Biochemist: The target is the uncharacterized protein ycf53 from Cyanidium caldarium. Where does our antibody Fv sit on it?

Target: MNRIRFISLILNLDSCDSNIQEYSRLAYVHDLNKLMDENFVSLLLIILKLAKNSKRLQPTYHNVYLFNLLKSYALSEIDGYVLGHFSRGFVNTLMHYKNAQYETLESLLSANNFFEANKFTQQILLELAGEQSKQRNWMYFTDVHSINHQSVSDLNHLWELYSQGNFGFSIQKRIWISVNKNWKKFWKKIGWINSNSKWLKYPGEFMWAVNAPPGHLPLFNQLRGVYVLEFIFDYYL

Starting Fv: VH: QVQLVQSGAEVKKPGASVKVSCETSGYTFTNYGISWVRQAPGHGLEWMGYISATFGDTSYAQKLQGRVTMTTDTSTSTAYMELRSLRSDDTAVYYCARDEWTMENDFDYWGQGTLVTVSS VL: DIQMTQSPSSVSASVGDRVTITCRASQGISSWLAWFQHKPGKAPKLLIYSASSLQSGVPSRFSGSGSGTDFTLTISSLQPEDFATYYCQQYNRYPETFGQGTRLEIK

This is the structural model for those sequences.
């Protein structure tokens, strides 16, 4: 892969989105490392800023991953200046999400802090469900009807983008449908129960990394019943 | 106010079974699981297993697998622990404790304990 | 299974003293450790979870610290009601396991 190809990927000018999903994570990082120097990193960051200002850029698996990686290479004053234009988070900046809590969630996800991102997702859902759910610190099955559709979609989009399509309620829904909506088969496929059909011990037996089973995160407490998650799948996604 | 109230003390012979009840109040029973913990005289606490109140799913300590059965009755908000093929080293105080699958502060409320004495 | 070893086995102390109890796990448990207080004839009471988080309703003289394999419960100024047996407990994985206990006695 060459520098022109990476510029095309970062700008969404190439129809290779499906191709990059086929790359191994190591192979993609290896190709970037071959091409990176201080001047190329600075150039890519300037291109991203200009694309943002022209409103041509939409977040994708490719450019979210690439932006995070470029931040780790950034070493100059100009890099710091350009990164300051994304201080609210790359996806939040491009999508203009209304809920300020999504800046915090994006910060956790971009740092690969999936444990804290999961806890914060539960907080966001409780606040979206209304004052009674927030005060109780858990959601009755009837409270889920109060949640704004766009807010759930935005929450899910952050999880999808920062997990390269491995996590999010949408991924969980796809798996749930693939097992004919059988809850026990679903929980086993997403790795919430083990091969002996026993629940994993929270938090230590769960996987807090992108290499976890597809749909593993975010968690949702199923011991209180399946209604809230089923409603999210059926009506919000 | 959350309360877990256990059944009274029992005296059993080796080879018998015992079933301890744990009646809960002050919270929504199906929102939590119940763990069982025992303490033999002169020993520390030993986790026996848990049960989900909603689905009846269980996880037992390996040393008790095959001898223990945990159940719930949601109509009475009561959890049960049955230990079979009793031995003298099963003499202990048996506790139920409230458990929550996605929270970090497990065992926030406990029953008062049930003494089970196994003697010939 | 993860073995939990407490030290010391017992402590004699006076009201107003500072007491420290240690707990060691046989393998890494991150911060997934709780501390319980147990008085004769009473149920155990949760004091600390996640190694350092104080349970609601527990006095601030109780504190916890540590991560990995080595953990500490500290009582900064003993009160008469603090004389009890203290247990650490790991919940990193099943089976959940407890330390053998530390008995805190009046001097």
């Amino acid at each position: 892969m060459n520098r022109i190809r990476f510029i095309s990927l970062i700008l969404n000018l190439d129809s290779c989105d499906s191709n990059i999903q086929e790359y191994s994570r190591l192979a993609y990082v290896h190709d970037l490392n071959k091409l990176m120097d201080e001047n190329f990193v600075s150039l890519l960051l300037i291109i991203l800023k200009l694309a943002k200002n022209s409103k041509r850029l939409q977040p994708t698996y490719h450019n979210v991953y690439l932006f995070n990686l470029l931040k780790s290479y950034a070493l100059s004053e100009i890099d710091g200046y350009v990164l300051g234009h994304f201080s609210r988070g790359f996806v939040n900046t491009l999508m203009h999400y209304k809920n300020a809590q999504y800046e915090t969630l994006e910060s956790l996800l971009s740092a690969n802090n999936f444990f804290e991102a999961n806890k914060f997702t539960q907080q966001i859902l409780l606040e979206l469900a209304g004052e009674q759910s927030k005060q109780r610190n858990w959601m009755y099955f009837t409270d889920v009807h109060s949640i704004n559709h766009q807010s759930v979609s935005d929450l899910n989009h952050l999880w999808e983008l920062y997990s390269q399509g491995n996590f999010g309620f949408s991924i969980q829904k796809r798996i749930w449908i693939s097992v004919n909506k059988n809850w026990k088969k679903f929980w086993k496929k997403i790795g919430w129960i083990n091969s002996n059909s026993k629940w994993l011990k929270y938090p230590g037996e769960f996987m807090w990394a992108v290499n976890a089973p597809p749909g593993h995160l975010p968690l949702f407490n199923q011991l209180r019943g399946v209604y809230v998650l089923e409603f999210i799948f059926d009506y919000y996604l | 106010q959350v309360q877990l109230v256990q059944s009274g003390a029992e005296v059993k012979k080796p080879g018998a079974s015992v079933k301890v009840s744990c009646e809960t109040s002050g919270y929504t029973f199906t929102n939590y699981g119940i763990s069982w913990v025992r303490q033999a005289p002169g020993h520390g606490l030993e986790w026996m297993g848990y049960i989900s109140a909603t689905f009846g799913d269980t996880s037992y300590a390996q040393k008790l697998q095959g001898r223990v059965t945990m159940t719930t009755d949601t109509s009475t908000s009561t959890a049960y622990m049955e230990l079979r093929s009793l031995r003298s080293d099963d003499t202990a105080v048996y506790y139920c404790a409230r458990d929550e699958w996605t929270m970090e502060n497990d065992f926030d409320y406990w029953g008062q304990g049930t003494l089970v004495t196994v003697s010939s | 299974d993860i073995q939990m070893t407490q030290s010391p086995s017992s402590v004699s102390a006076s009201v107003g003293d500072r007491v420290t109890i240690t707990c060691r796990a046989s393998q890494g448990i991150s911060s997934w450790l709780a501390w319980f207080q147990h008085k004769p004839g009473k149920a155990p009471k949760l004091l600390i979870y996640s190694a350092s988080s104080l349970q609601s309703g527990v006095p601030s003289r109780f504190s916890g610290s540590g991560s990995g394999t080595d953990f500490t419960l500290t009582i900064s100024s003993l009160q008469p009601e603090d004389f009890a047996t203290y247990y650490c407990q790991q919940y990193n994985r099943y089976p959940e396991t407890f330390g053998q206990g530390t008995r805190l006695e009046i001097k």

Structural biologist: Mostly on loops, around target W138, K198 to F206 and F220 to G225, with helices supplying residues such as F115 and K119. Numbering is sequential along each chain. All structures and effects on binding here are computed, not measured.

Biochemist: Would T to Y at VH position 54 tighten or loosen the grip?

Structural biologist: Tighten it, the prediction says. Threonine hydrogen-bonds to the backbone of target L223, whereas tyrosine lies along L223, R224 and G225. Covering more of that loop probably outweighs the lost bond. This becomes the best design so far.

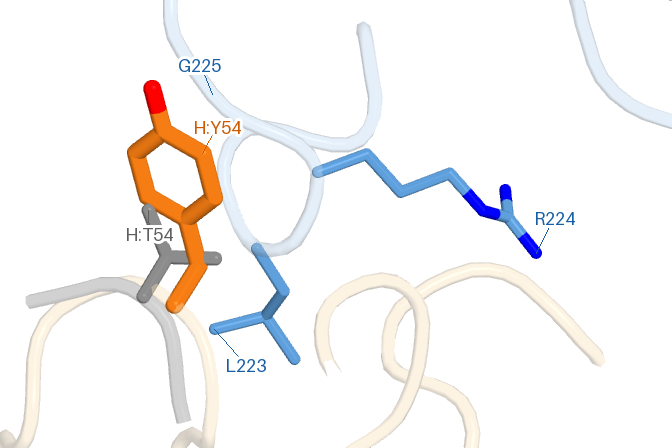
T (gray) to Y (orange) at VH position 54, with target L223, R224 and G225 in blue. Only one of the repeated predictions is pictured each time, with dashes for its possible hydrogen bonds; a bond that most other predictions lack is treated as absent in the text.

Biochemist: With W to R at VL position 32 and E to F at VL position 96, would it lose grip?

Structural biologist: Yes, the predicted grip loosens greatly, so both are dropped. VL W32 originally touches target F115, P203 and G204, and VL E96 forms a salt bridge with target K201. The variant cannot be placed reliably, leaving its contacts unknown.

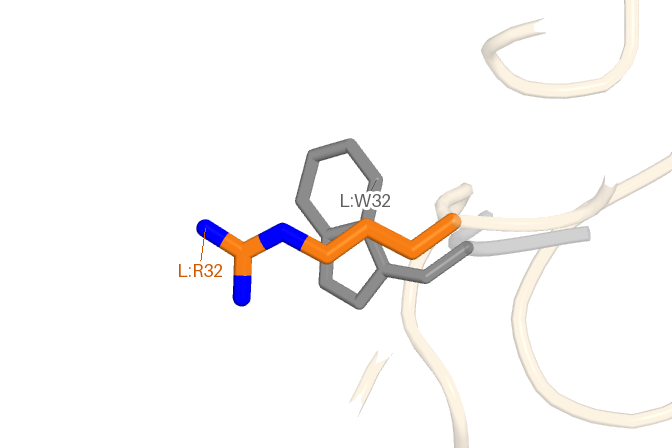
W to R at VL position 32, with the old binder overlaid on the new pose.

Biochemist: How would Y to T at VL position 91, with E to A at VL position 96, change the interaction?

Structural biologist: They are expected to weaken it, and neither stays. Threonine trades the ring's contact with target P203 for a backbone hydrogen bond to K201, while alanine gives up the K201 salt bridge. Either loss could matter.

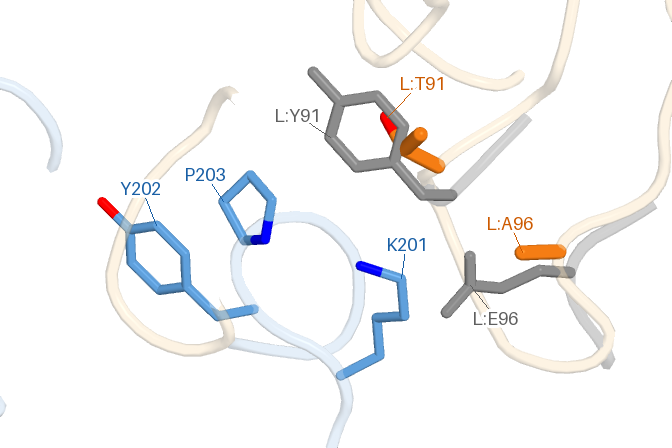
Y to T at VL position 91 and E to A at VL position 96, with target K201, Y202 and P203.

Biochemist: How would you describe the impact of T to F at VH position 28, with E to V at VH position 104?

Structural biologist: Negative, as modelled, so we keep neither. Phenylalanine turns a glancing contact with target W138 into packing against W138 and Y140. Valine, however, only grazes target Y202, losing glutamate's F115 contact and K119 salt bridge. That may outweigh the gain, though the mutations aren't separated.

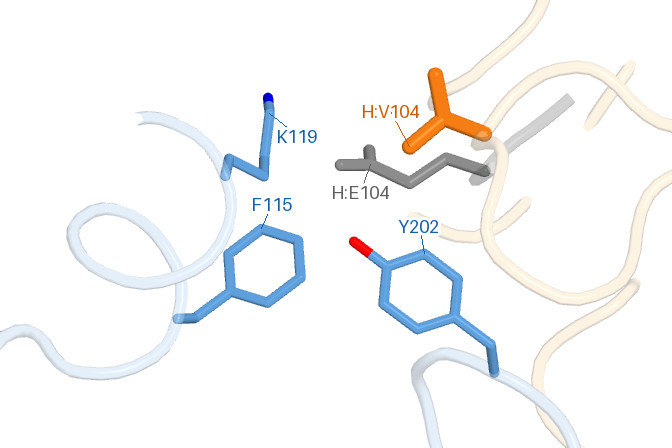
E to V at VH position 104, with target F115, K119 and Y202.

Biochemist: Would S to D at VH position 59, with E to L at VL position 96, tighten or loosen the grip?

Structural biologist: Tighten it slightly, by prediction. Aspartate meets target K198, where serine has no lasting contact, and their opposite charges may help. Leucine loses the salt bridge but still rests against target K201, plausibly along its hydrocarbon stem. Both carry forward, with the credit unresolved.

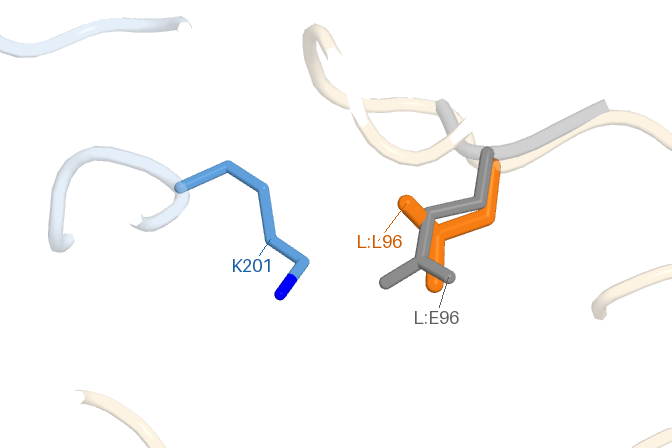
E to L at VL position 96, with target K201.

Biochemist: With N to D at VH position 31, would it lose grip?

Structural biologist: No, the computed grip stays about the same. Both residues touch target W138 and R224 and make a backbone hydrogen bond to R224. The added charge forms no salt bridge, and asparagine stays.

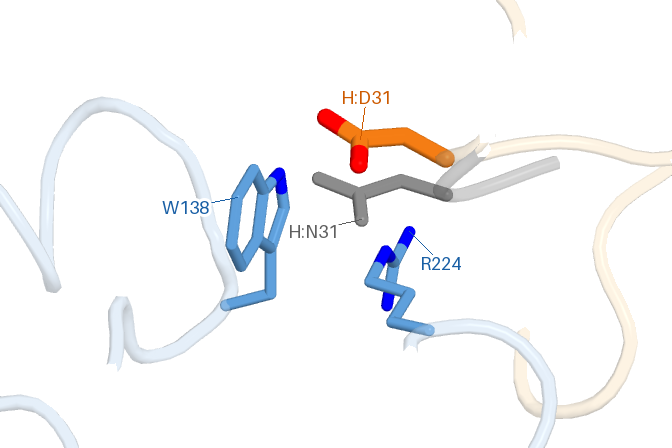
N to D at VH position 31, with target W138 and R224.

Biochemist: How would D back to S at VH position 59, with W to R at VL position 32, change the interaction?

Structural biologist: The prediction is a much weaker one, so neither is kept. The old residues touch target K198, and F115 and P203, respectively, and the variant has no dependable pose. Both variants with this arginine fare badly, suggesting that charge suits that nonpolar patch poorly, but it never appears alone.

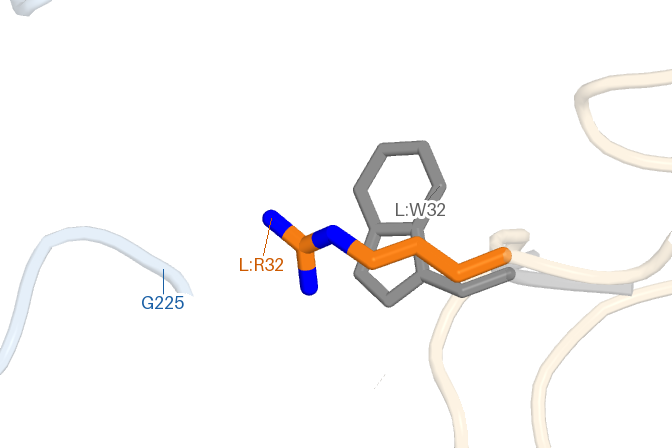
W to R at VL position 32, with the old binder overlaid on the new pose and target G225 drawn.

Biochemist: What is the impact of N to A at VH position 31?

Structural biologist: Positive, as predicted, and alanine joins the best design so far. It keeps the same target contacts, including the backbone bond to R224. Elsewhere, VH T28 gains target W138 and VH S52 gains target L223, so perhaps a smaller side chain lets the loops settle closer.

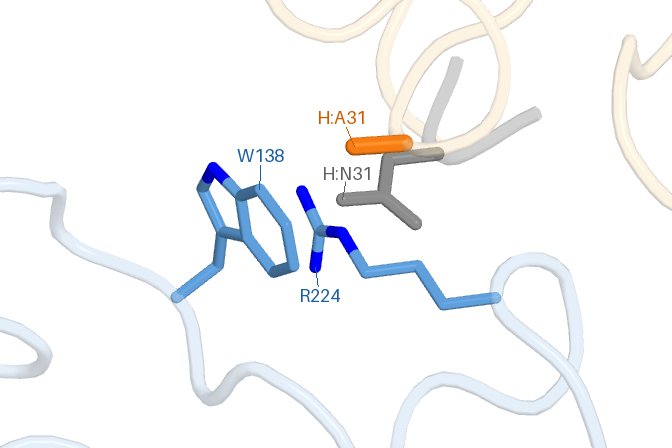
N to A at VH position 31, with target W138 and R224.

Biochemist: Would Y to W at VH position 50 tighten or loosen the grip?

Structural biologist: Tighten it slightly in the model, so it carries forward. Tyrosine only brushes target W199, while the larger tryptophan reaches both W199 and L223, probably filling hydrophobic space between them.

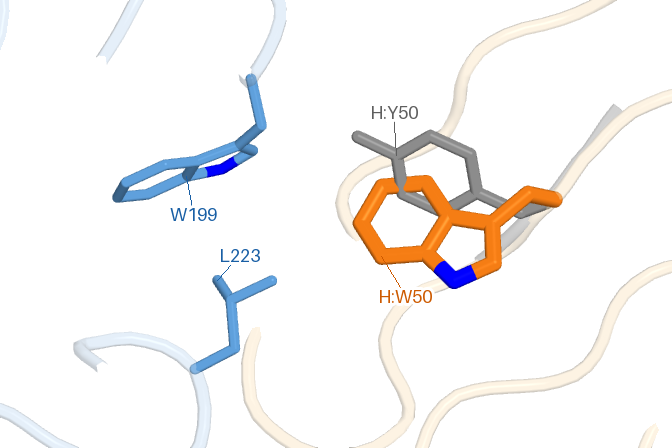
Y to W at VH position 50, with target W199 and L223.

Biochemist: With T to Y at VH position 102, would it lose grip?

Structural biologist: No, the expected grip is about the same, and threonine stays. Threonine touches only target N221. Tyrosine adds Y202, L219 and F220, with hydrogen bonds to the F220 and N221 backbone. But VH E100 loses its hydrogen bond to target N221 and its packing against R224, so gains and losses may cancel.

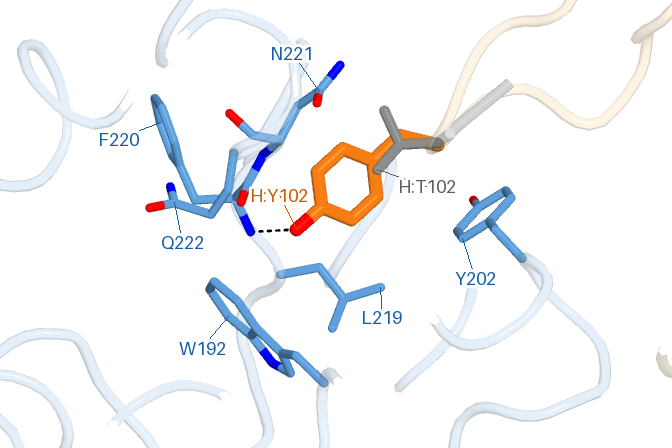
T to Y at VH position 102, with target residues including Y202, L219, F220 and N221.

Biochemist: How would E to N at VH position 100, with W to V at VL position 32, change the interaction?

Structural biologist: Little change is predicted, and neither is adopted. Asparagine loses the bonds to target N221 and R224, and valine retains only P203. VH Y32 gains packing and a hydrogen bond with target W138, which might compensate, but the contacts don't fully explain this tolerance.

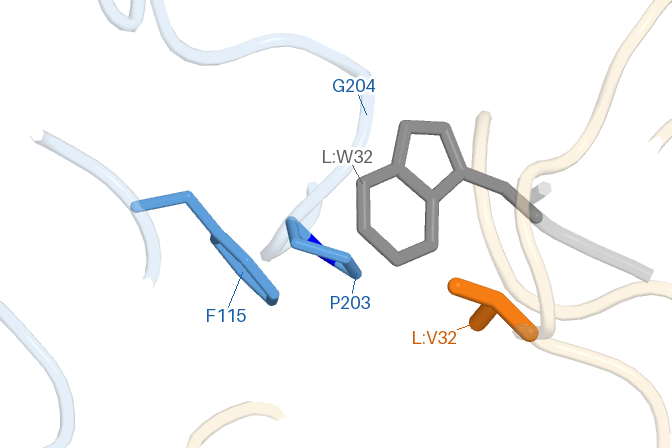
W to V at VL position 32, with target F115, P203 and G204.

Biochemist: How would you describe the impact of W to V at VH position 50?

Structural biologist: Negative, by computation, so tryptophan stays. Valine loses target W199 and L223, and nearby VH S52, D57 and D59 lose packing too. Together with tyrosine's result, this suggests the position rewards a large ring's reach.

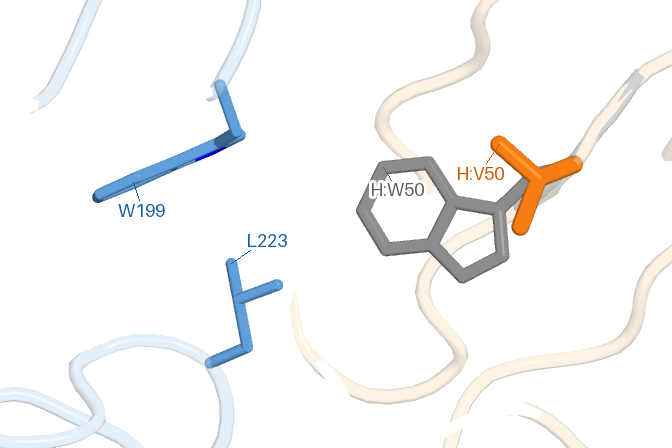
W to V at VH position 50, with target W199 and L223.

Biochemist: Would E to H at VH position 100 tighten or loosen the grip?

Structural biologist: Loosen it, the model says, so glutamate stays. Histidine gives up target N221 and R224 and merely skims K201. The asparagine variant loses those bonds without a net cost, so histidine's bulk may be the trouble, or that variant's second mutation may mask the loss.

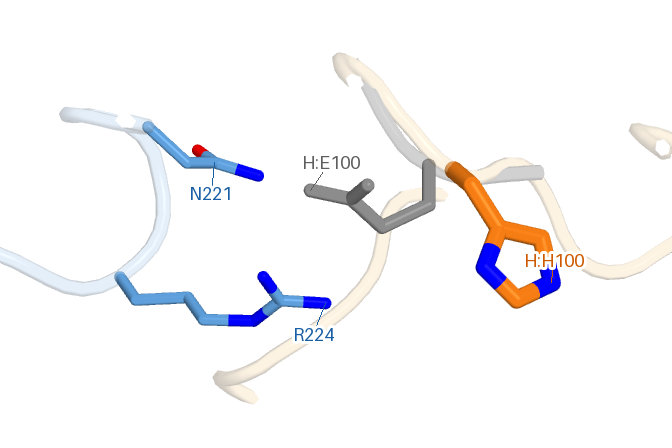
E to H at VH position 100, with target N221 and R224.

Biochemist: With T to F at VH position 102, would it lose grip?

Structural biologist: No, the predicted grip hardly moves, and threonine remains. Phenylalanine keeps target N221 and adds Q122, L219 and F220, but VH E100 loses its hydrogen bond to target N221 and salt bridge with R224. Again, a ring here seems to trade one set of contacts for another.

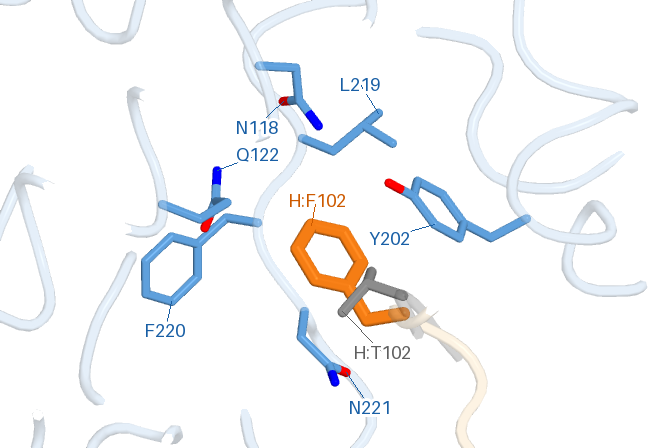
T to F at VH position 102, with target residues including Q122, L219, F220 and N221.

Biochemist: Which design is best overall?

Structural biologist: The one with VH A31, W50, Y54 and D59, plus VL L96. It is predicted to bind far better than the start, with a confidently modelled interface.

Its sequence: VH: QVQLVQSGAEVKKPGASVKVSCETSGYTFTAYGISWVRQAPGHGLEWMGWISAYFGDTDYAQKLQGRVTMTTDTSTSTAYMELRSLRSDDTAVYYCARDEWTMENDFDYWGQGTLVTVSS VL: DIQMTQSPSSVSASVGDRVTITCRASQGISSWLAWFQHKPGKAPKLLIYSASSLQSGVPSRFSGSGSGTDFTLTISSLQPEDFATYYCQQYNRYPLTFGQGTRLEIK

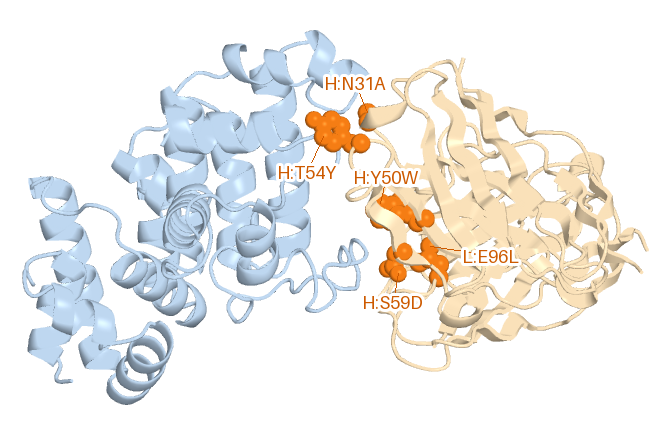
The final complex, target pale blue and binder pale orange, with side chains that differ from the start as orange spheres.

Biochemist: So what does this target want from a binder?

Structural biologist: The predictions favor aromatic coverage of its loops: tryptophan at VH 50 against target W199 and L223, and tyrosine at VH 54 along target L223 to G225. VH F55 and W101 also meet this hydrophobic surface, though neither is varied. At VH 31, small alanine is preferred.

Around that core, the favored design sets VH D59, E100, E104 and D106 against target K198, R224, K119 and K201, respectively. Not every salt bridge seems necessary, since leucine serves at VL 96.

The predictions argue against valine at VH 50 and histidine at VH 100. Less certainly, because the evidence is paired, they favor keeping VL 32 nonpolar, VL 91 aromatic and VH 104 acidic. Extra contacts alone, as with rings at VH 102, need not improve predicted binding.